# Mutating a minibinder against endoribonuclease YbeY

The starting design is a 63-residue minibinder that rests its fourth strand and several loops against endoribonuclease YbeY from unclassified Candidatus Rokubacteria. Nothing here is measured in a lab: every structure and every effect is a computed prediction.

Target sequence: MPCVVVNRRRPGLRAAGRVARAAERALAALGRPGGEVEVLLVEDAEIRRLNGAWRGVPRRTDVLAFPLETPGPAALVGQVVISIDTAARQAQRVGVPLAAELELLVTHGVLHLVGYDDRDPVEARLMHEREREVLGARAPAALWKGLLA

Starting design: MKKIPVELRIHKASGEVITLEAEVEDPEEVPVEVEEDGIRIIKRVEVDPKKGVVDVDVKVYAR

A model of the two together, with the target as the first chain:
Amino acid sequence: MPCVVVNRRRPGLRAAGRVARAAERALAALGRPGGEVEVLLVEDAEIRRLNGAWRGVPRRTDVLAFPLETPGPAALVGQVVISIDTAARQAQRVGVPLAAELELLVTHGVLHLVGYDDRDPVEARLMHEREREVLGARAPAALWKGLLA
Amino acid sequence: MKKIPVELRIHKASGEVITLEAEVEDPEEVPVEVEEDGIRIIKRVEVDPKKGVVDVDVKVYAR
Repeated sequence: MPCVVVNRRRPGLRAAGRVARAAERALAALGRPGGEVEVLLVEDAEIRRLNGAWRGVPRRTDVLAFPLETPGPAALVGQVVISIDTAARQAQRVGVPLAAELELLVTHGVLHLVGYDDRDPVEARLMHEREREVLGARAPAALWKGLLA
Repeated sequence: MKKIPVELRIHKASGEVITLEAEVEDPEEVPVEVEEDGIRIIKRVEVDPKKGVVDVDVKVYAR
């Protein structure tokens, strides 16, 4: 069951396939092989609107995750929304390709979809450690310099 | 088989509530499927037939 990427910001983004496969790898590593995640790639204006409508926080963010609680062998795990605009700025600041930043963000979103939470410091550390394990050697080393600080 | 009417209340973290009417055949397994803003909400819930109301809290996470 492939993960689906809907690109609303830059039609023809070459990283879309990499994002879909990163979501698939994350699901498999987290015990949900064959699960489905819908990834929406949007602009800052749209993610700000969604953040306001669904969280009451009308500000930009890099990623939103909407878990879908479906009992049994249901395929759809949830939806992840990523601002390409914010991801591009973060990738430039850190010095990594946009695709690498997007793979981190979708992996982070998938962790939330399966029940990880980063509100508590202990849980946040566990979540970040899991992120590193799931992304593994594929992630550029620069990607990690800011996450744990 | 006779269906039981229920009121579904979908609570967004913003405080907004979407209210929907539904009918269920099996109160132990009620599918809730709603789409808003291109976001799909899919849950299965149990209903107390005496209450006739189900409150569903939508979880949203941000980095």

Binder K12, E36, I41, V58 and V60 gather around target W54. The fourth strand runs past target F66, L68 and E69, while the binder's last residue, R63, forms a salt bridge with target D62.

Each mutant is made from, and compared with, the working design, meaning the best so far. Residues belong to the binder unless marked as the target's.

## D37W

After the D37W mutation, does predicted binding go down?

Result: No, it stays about level, and D37 is kept. This loop aspartate forms a salt bridge with target R49 and a hydrogen bond to target W54. Tryptophan only lies against target R49, so those polar links may be dispensable, or its bulk may compensate.

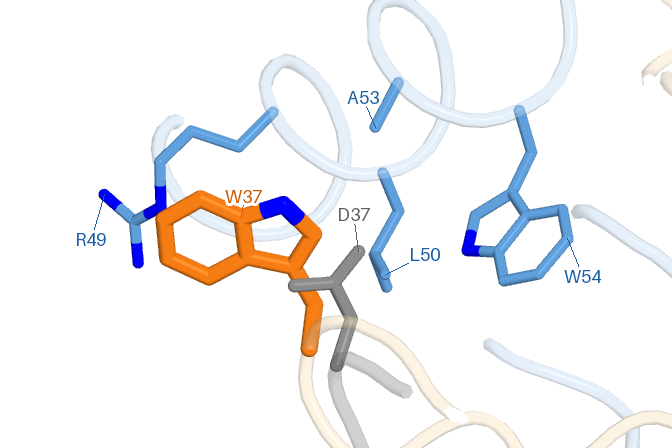
D37W, with the old side chain in gray, the new in orange, and target R49, L50, A53 and W54 in blue. Each close-up shows one of several predicted models, with close polar atoms joined by dashes; the description keeps to bonds found in a majority of the models.

## V58L and Y61V

How would V58L with Y61V change engagement with the target?

Result: Modelled engagement is essentially unchanged, and neither is adopted. In the C-terminal loop, leucine keeps valine's contact with target W54. V61 loses tyrosine's contact with target P67 but still touches target H112 and bonds to target A65 through the backbone, suggesting the ring is not essential.

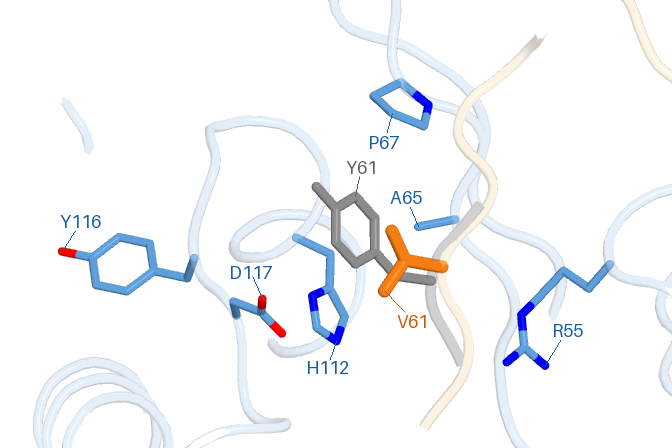
Y61V beside target A65, P67 and H112.

## K12F and G38Q

Is binding diminished in the K12F, G38Q mutant?

Result: Yes, predicted binding is diminished, and both are dropped. K12, in the first strand, leans on target W54, while loop G38 grazes target L40 and Q79. The mutant cannot be placed reliably, so contacts cannot explain the loss.

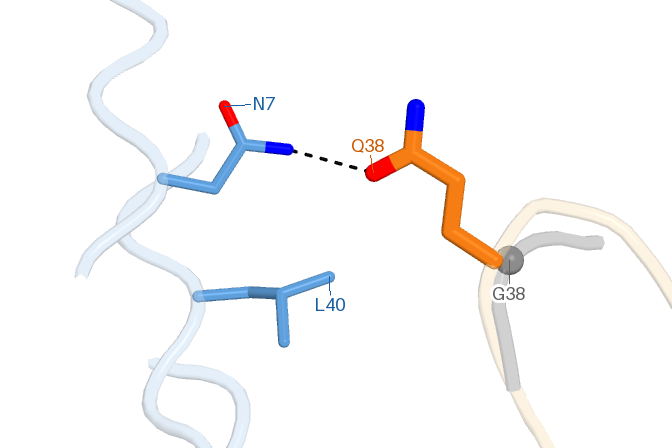
G38Q near target N7 and L40.

## K12Y and S14W

Do K12Y and S14W weaken or strengthen the binder's grip?

Result: They weaken the predicted grip and are discarded. Beforehand, K12 touches target W54 and loop S14 hydrogen-bonds to the backbone of target A53. Afterwards the binder's position is uncertain. Large rings might crowd this region, but neither can be blamed alone.

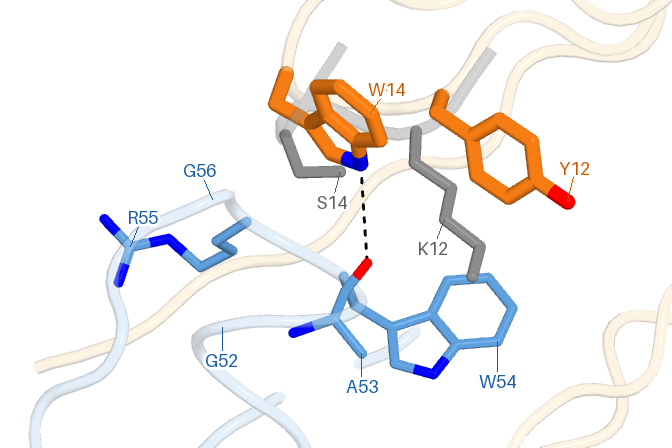
S14W and K12Y around target A53, W54 and R55.

## E36I and K43Q

After E36I and K43Q, does binding go down?

Result: No, predicted binding goes up, and both enter the working design. I36, in the third strand, keeps the contact with target W54, whose ring may prefer a nonpolar neighbor. Q43, in the fourth, still touches target E69 but gives up the salt bridge. Elsewhere, S14 gains contact with target R55, while D37 and R63 lose hydrogen bonds. Which mutation helps is unresolved.

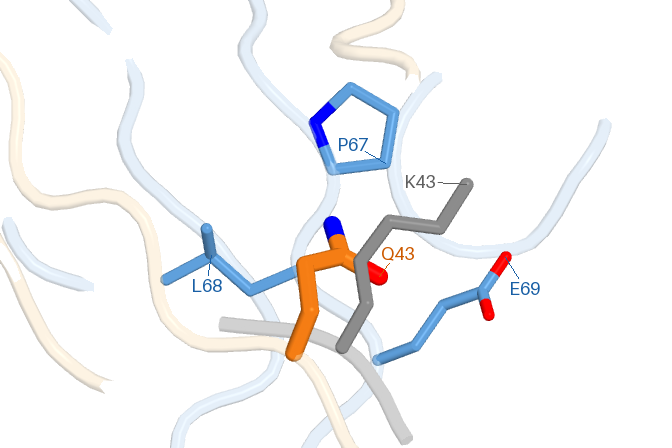
K43Q beside target P67, L68 and E69.

## A13W

How would A13W change the binder's engagement?

Result: It weakens computed engagement, so alanine stays. Loop A13 shares a backbone hydrogen bond with target W54. The mutant has no dependable placement, perhaps because such a close approach leaves little room for tryptophan.

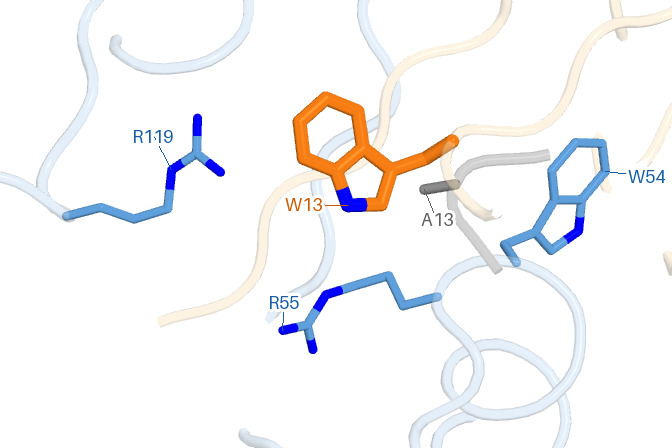
A13W near target W54, R55 and R119.

## A13E and Y61T

Is binding diminished with A13E and Y61T?

Result: Yes, it is predicted to diminish, and neither is kept. Both loop positions retain their backbone bonds, to target W54 and A65 respectively, while T61 loses target P67. The Y61V mutant sheds that contact at no apparent cost, so the cause may instead be the added charge or threonine's polarity.

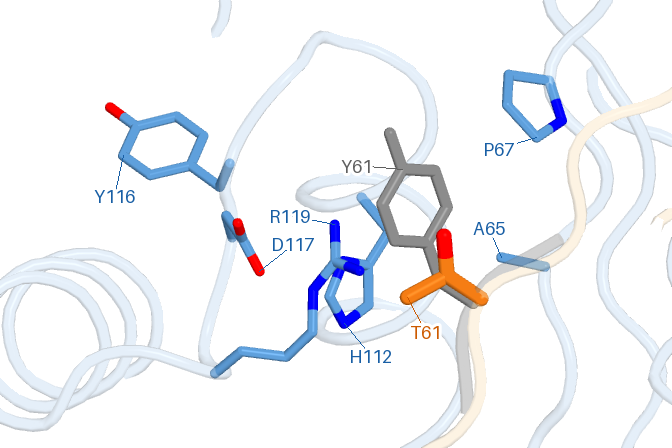
Y61T beside target A65, P67 and H112.

## I39M and Q43Y

Do I39M and Q43Y weaken or strengthen the grip?

Result: They strengthen the modelled grip, and both join the working design. On the fourth strand, I39 touches target L50, W54 and F66. The longer, flexible methionine also reaches target L40, Q79 and V81, apparently filling a largely hydrophobic pocket. Y43 stays against target E69 and adds a hydrogen bond to the backbone of target P67. Either or both could contribute.

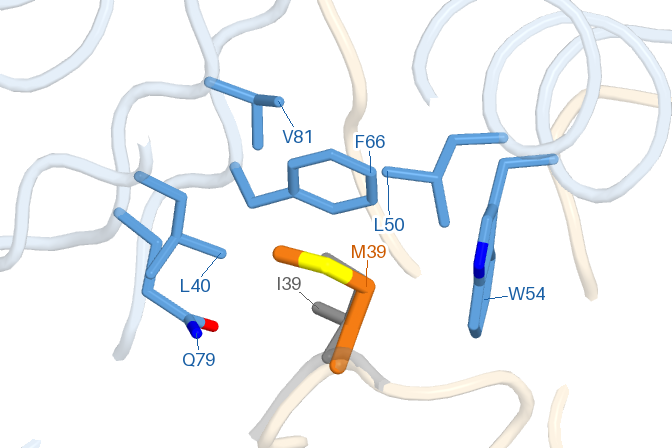
I39M among target L40, L50, W54, F66, Q79 and V81.

## I41K and I42H

After I41K and I42H, does binding fall?

Result: Yes, predicted binding falls sharply, and both isoleucines stay. K41 still touches target W54 and gains a salt bridge with target E69. H42 meets target L76, abandoning I42's packing against target L68 and T70 and its backbone bond with target E69. Polar side chains seem to unseat this strand, at a cost the new salt bridge does not repay.

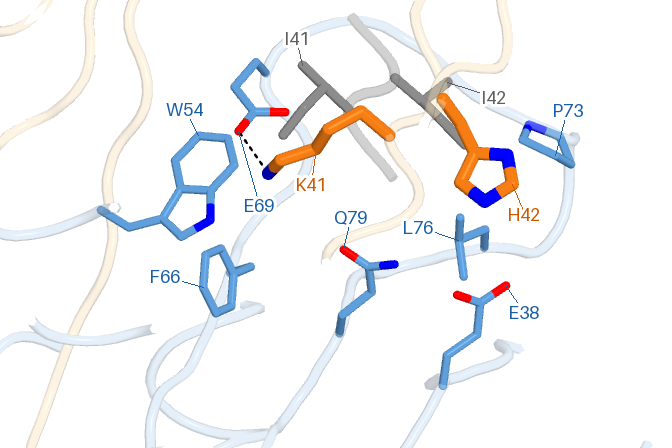
I42H and I41K with target W54, F66, E69 and L76.

## M39I and R44K

How would M39I with R44K change engagement?

Result: Predicted engagement weakens, and both are rejected. Returning to isoleucine gives up target L40, Q79 and V81. Loop position 44 only brushes the target with either side chain, so the emptier pocket is the likelier cause, though it is not tested alone.

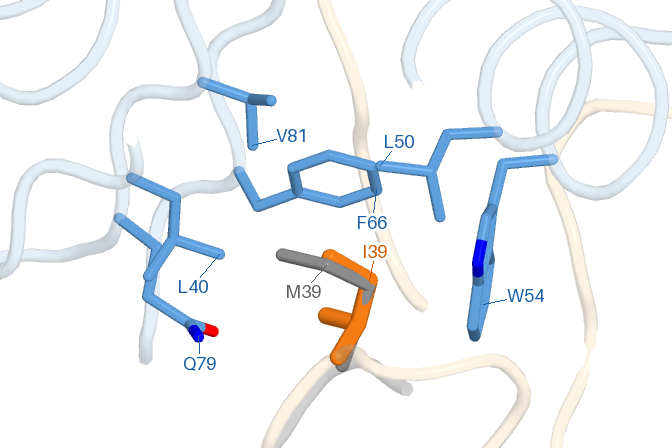
M39I among target L40, L50, W54, F66, Q79 and V81.

## R40L

Is binding diminished in the R40L mutant?

Result: Yes, computed binding is diminished, so arginine stays. In the working design, R40 on the fourth strand forms a salt bridge with target E38 and a backbone hydrogen bond to target Q79. Leucine merely skims target L68 and Q79, and Y43 loses its bond to target P67. The charge pair probably helps position the strand.

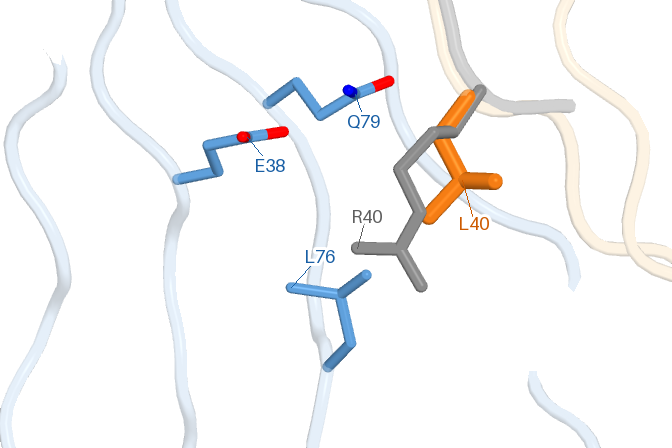
R40L beside target E38, L76 and Q79.

## R44L and R63Y

Do R44L and R63Y weaken or strengthen the grip?

Result: They weaken the expected grip and are set aside. L44 moves onto target E69 and bonds to it through the backbone. Y63 keeps contact with target V63, L105 and H108 and adds backbone bonds, but cannot form the salt bridge with target D62. That loss may outweigh the gains.

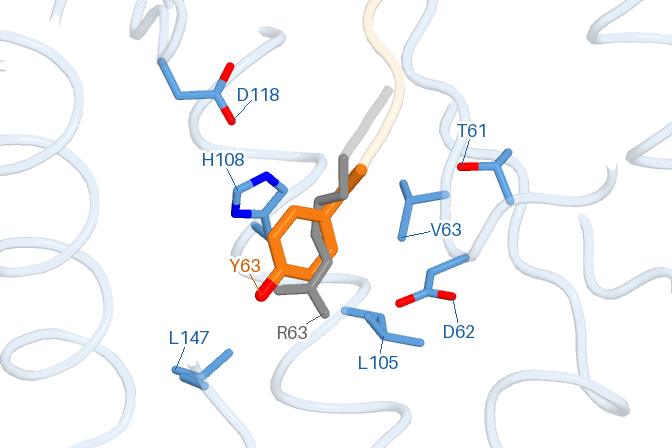
R63Y among target D62, V63, L105 and H108.

## D37L and R63P

After D37L and R63P, does binding go down?

Result: Yes, predicted binding drops steeply, and neither is carried forward. D37 had been contacting target R49 and W54, and R63 pairing with target D62. No trustworthy arrangement emerges for the mutant, so blaming lost charges or proline's constrained backbone is conjecture.

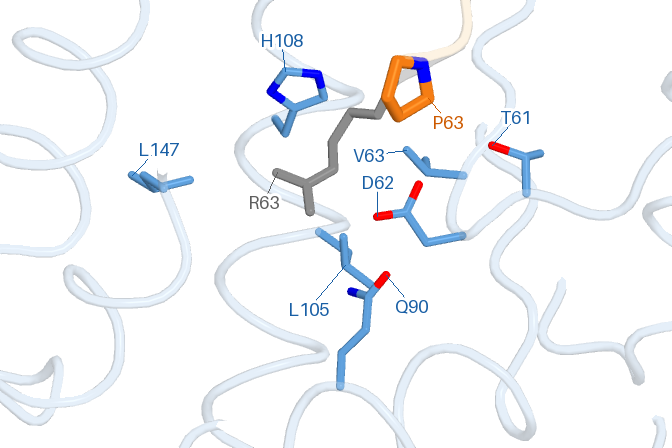
R63P near target D62, V63, L105 and H108.

## A13P

How would A13P change the binder's engagement?

Result: It strengthens predicted engagement and enters the working design. Alanine bonds to the backbone of target W54 and touches target R55, whereas proline simply nestles against target W54. Its compact ring may stiffen the loop in a useful shape, though the contacts alone do not explain the gain.

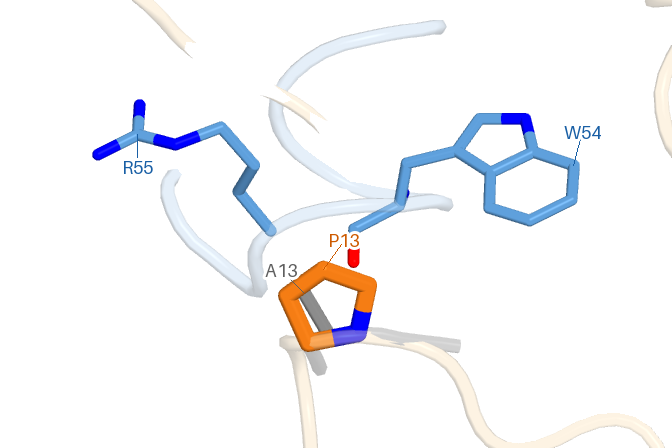
A13P beside target W54 and R55.

## R63N

Is binding diminished in the R63N mutant?

Result: Yes, predicted binding is greatly diminished, and R63 stays. Asparagine hydrogen-bonds to target D62 and H108, but loses the salt bridge and no longer reaches target L105. Farther off, I42 loses its backbone bond with target E69. This single mutation suggests the terminal position needs arginine's charge, its length, or both.

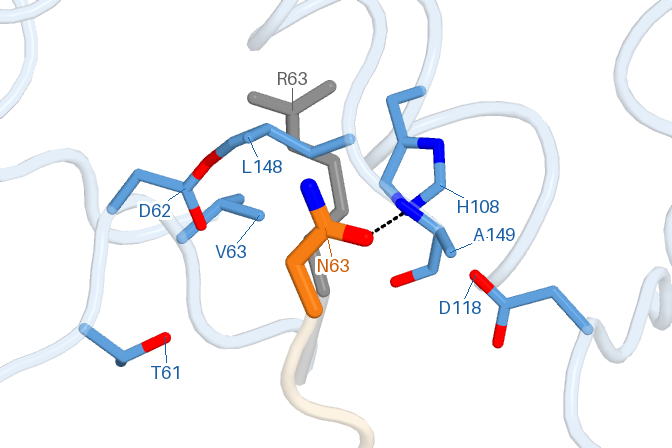
R63N among target T61, D62, V63 and H108.

## E25P and R40L

Do E25P and R40L weaken or strengthen the grip?

Result: They greatly weaken the modelled grip, and both are dropped. Binder L40 keeps the backbone bond to target Q79 but loses the salt bridge with target E38, and nearby Y43 and R44 lose hydrogen bonds. Loop position 25 makes no lasting contact before or after, so any effect there is presumably indirect.

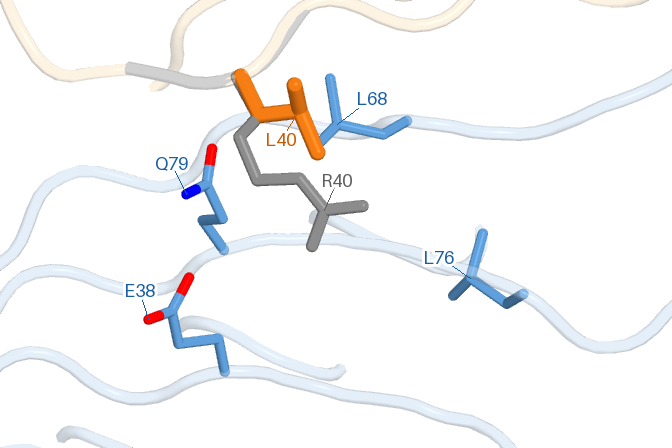
R40L with target E38, L68, L76 and Q79.

## R40L and Y43Q

After R40L and Y43Q, does binding fall?

Result: Yes, computed binding falls a long way, and the working design stands. Position 40 loses its links to target E38 and Q79, while Q43 lacks tyrosine's bond to target P67 and scarcely reaches target E69. The strand probably loosens at both places.

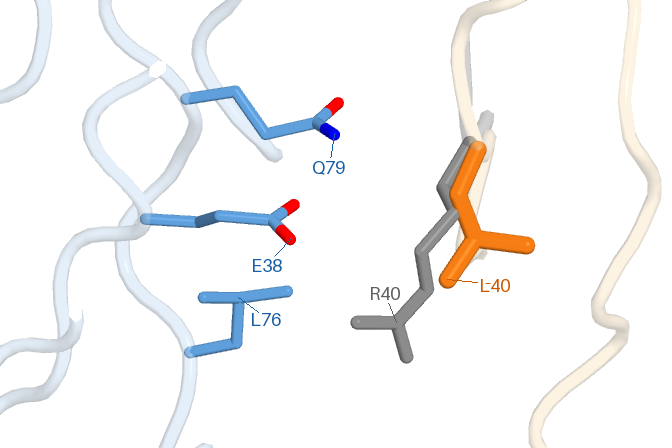
R40L near target E38, L76 and Q79.

## R40L and I41V

How would R40L with I41V change engagement?

Result: Predicted engagement is much weaker, and neither is adopted. The salt bridge with target E38 disappears again, as do hydrogen bonds from Y43 and R44. The shorter valine hardly meets target W54, which may compound the loss.

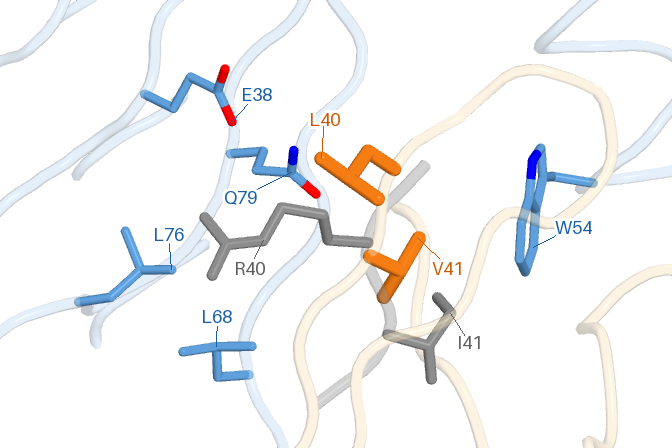
R40L and I41V with target E38, W54, L68 and Q79.

## The final design

The best design overall carries A13P, E36I, I39M and K43Y, the last reached by way of glutamine. Its predicted binding is far better than the starting design's, and its interface is modelled with confidence.

Final sequence: MKKIPVELRIHKPSGEVITLEAEVEDPEEVPVEVEIDGMRIIYRVEVDPKKGVVDVDVKVYAR

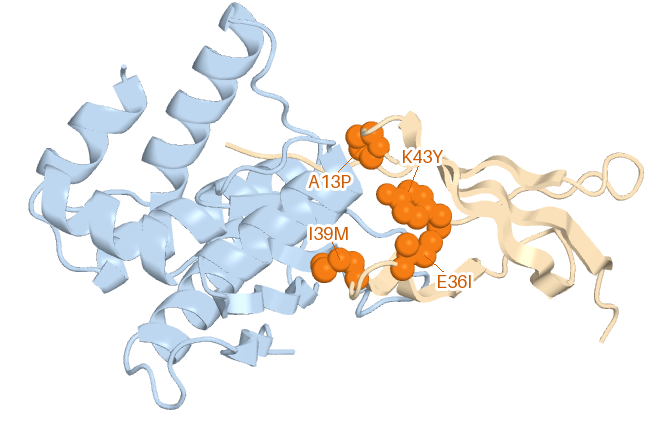
The whole final complex, with the target in pale blue, the binder in pale orange, and side chains that differ from the start as orange spheres.

## What this target wants from a binder

The predictions favor mostly nonpolar packing around target W54, supplied by P13, I36, M39, I41, V58 and V60, with K12 alongside. Position 13 does best with compact proline and worse with tryptophan. At position 39, methionine's reach toward target L40 and V81 appears preferable to isoleucine, although both comparisons include a second mutation.

Along the fourth strand, they favor hydrophobic I42 against target L68 and T70, its backbone paired with target E69, and a tyrosine at 43 that can hydrogen-bond to target P67. They also favor arginines at 40 and 63, facing target E38 and D62. Every mutant that replaces either arginine fares worse, including the single mutants.

Positions 37, 58 and 61 tolerate some substitutions. The predictions argue against removing either arginine, making 41 and 42 polar together, or loading positions 12 to 14 with large aromatic rings. New hydrogen bonds or salt bridges do not necessarily improve predicted binding when they come at the expense of this packing and charge pairing.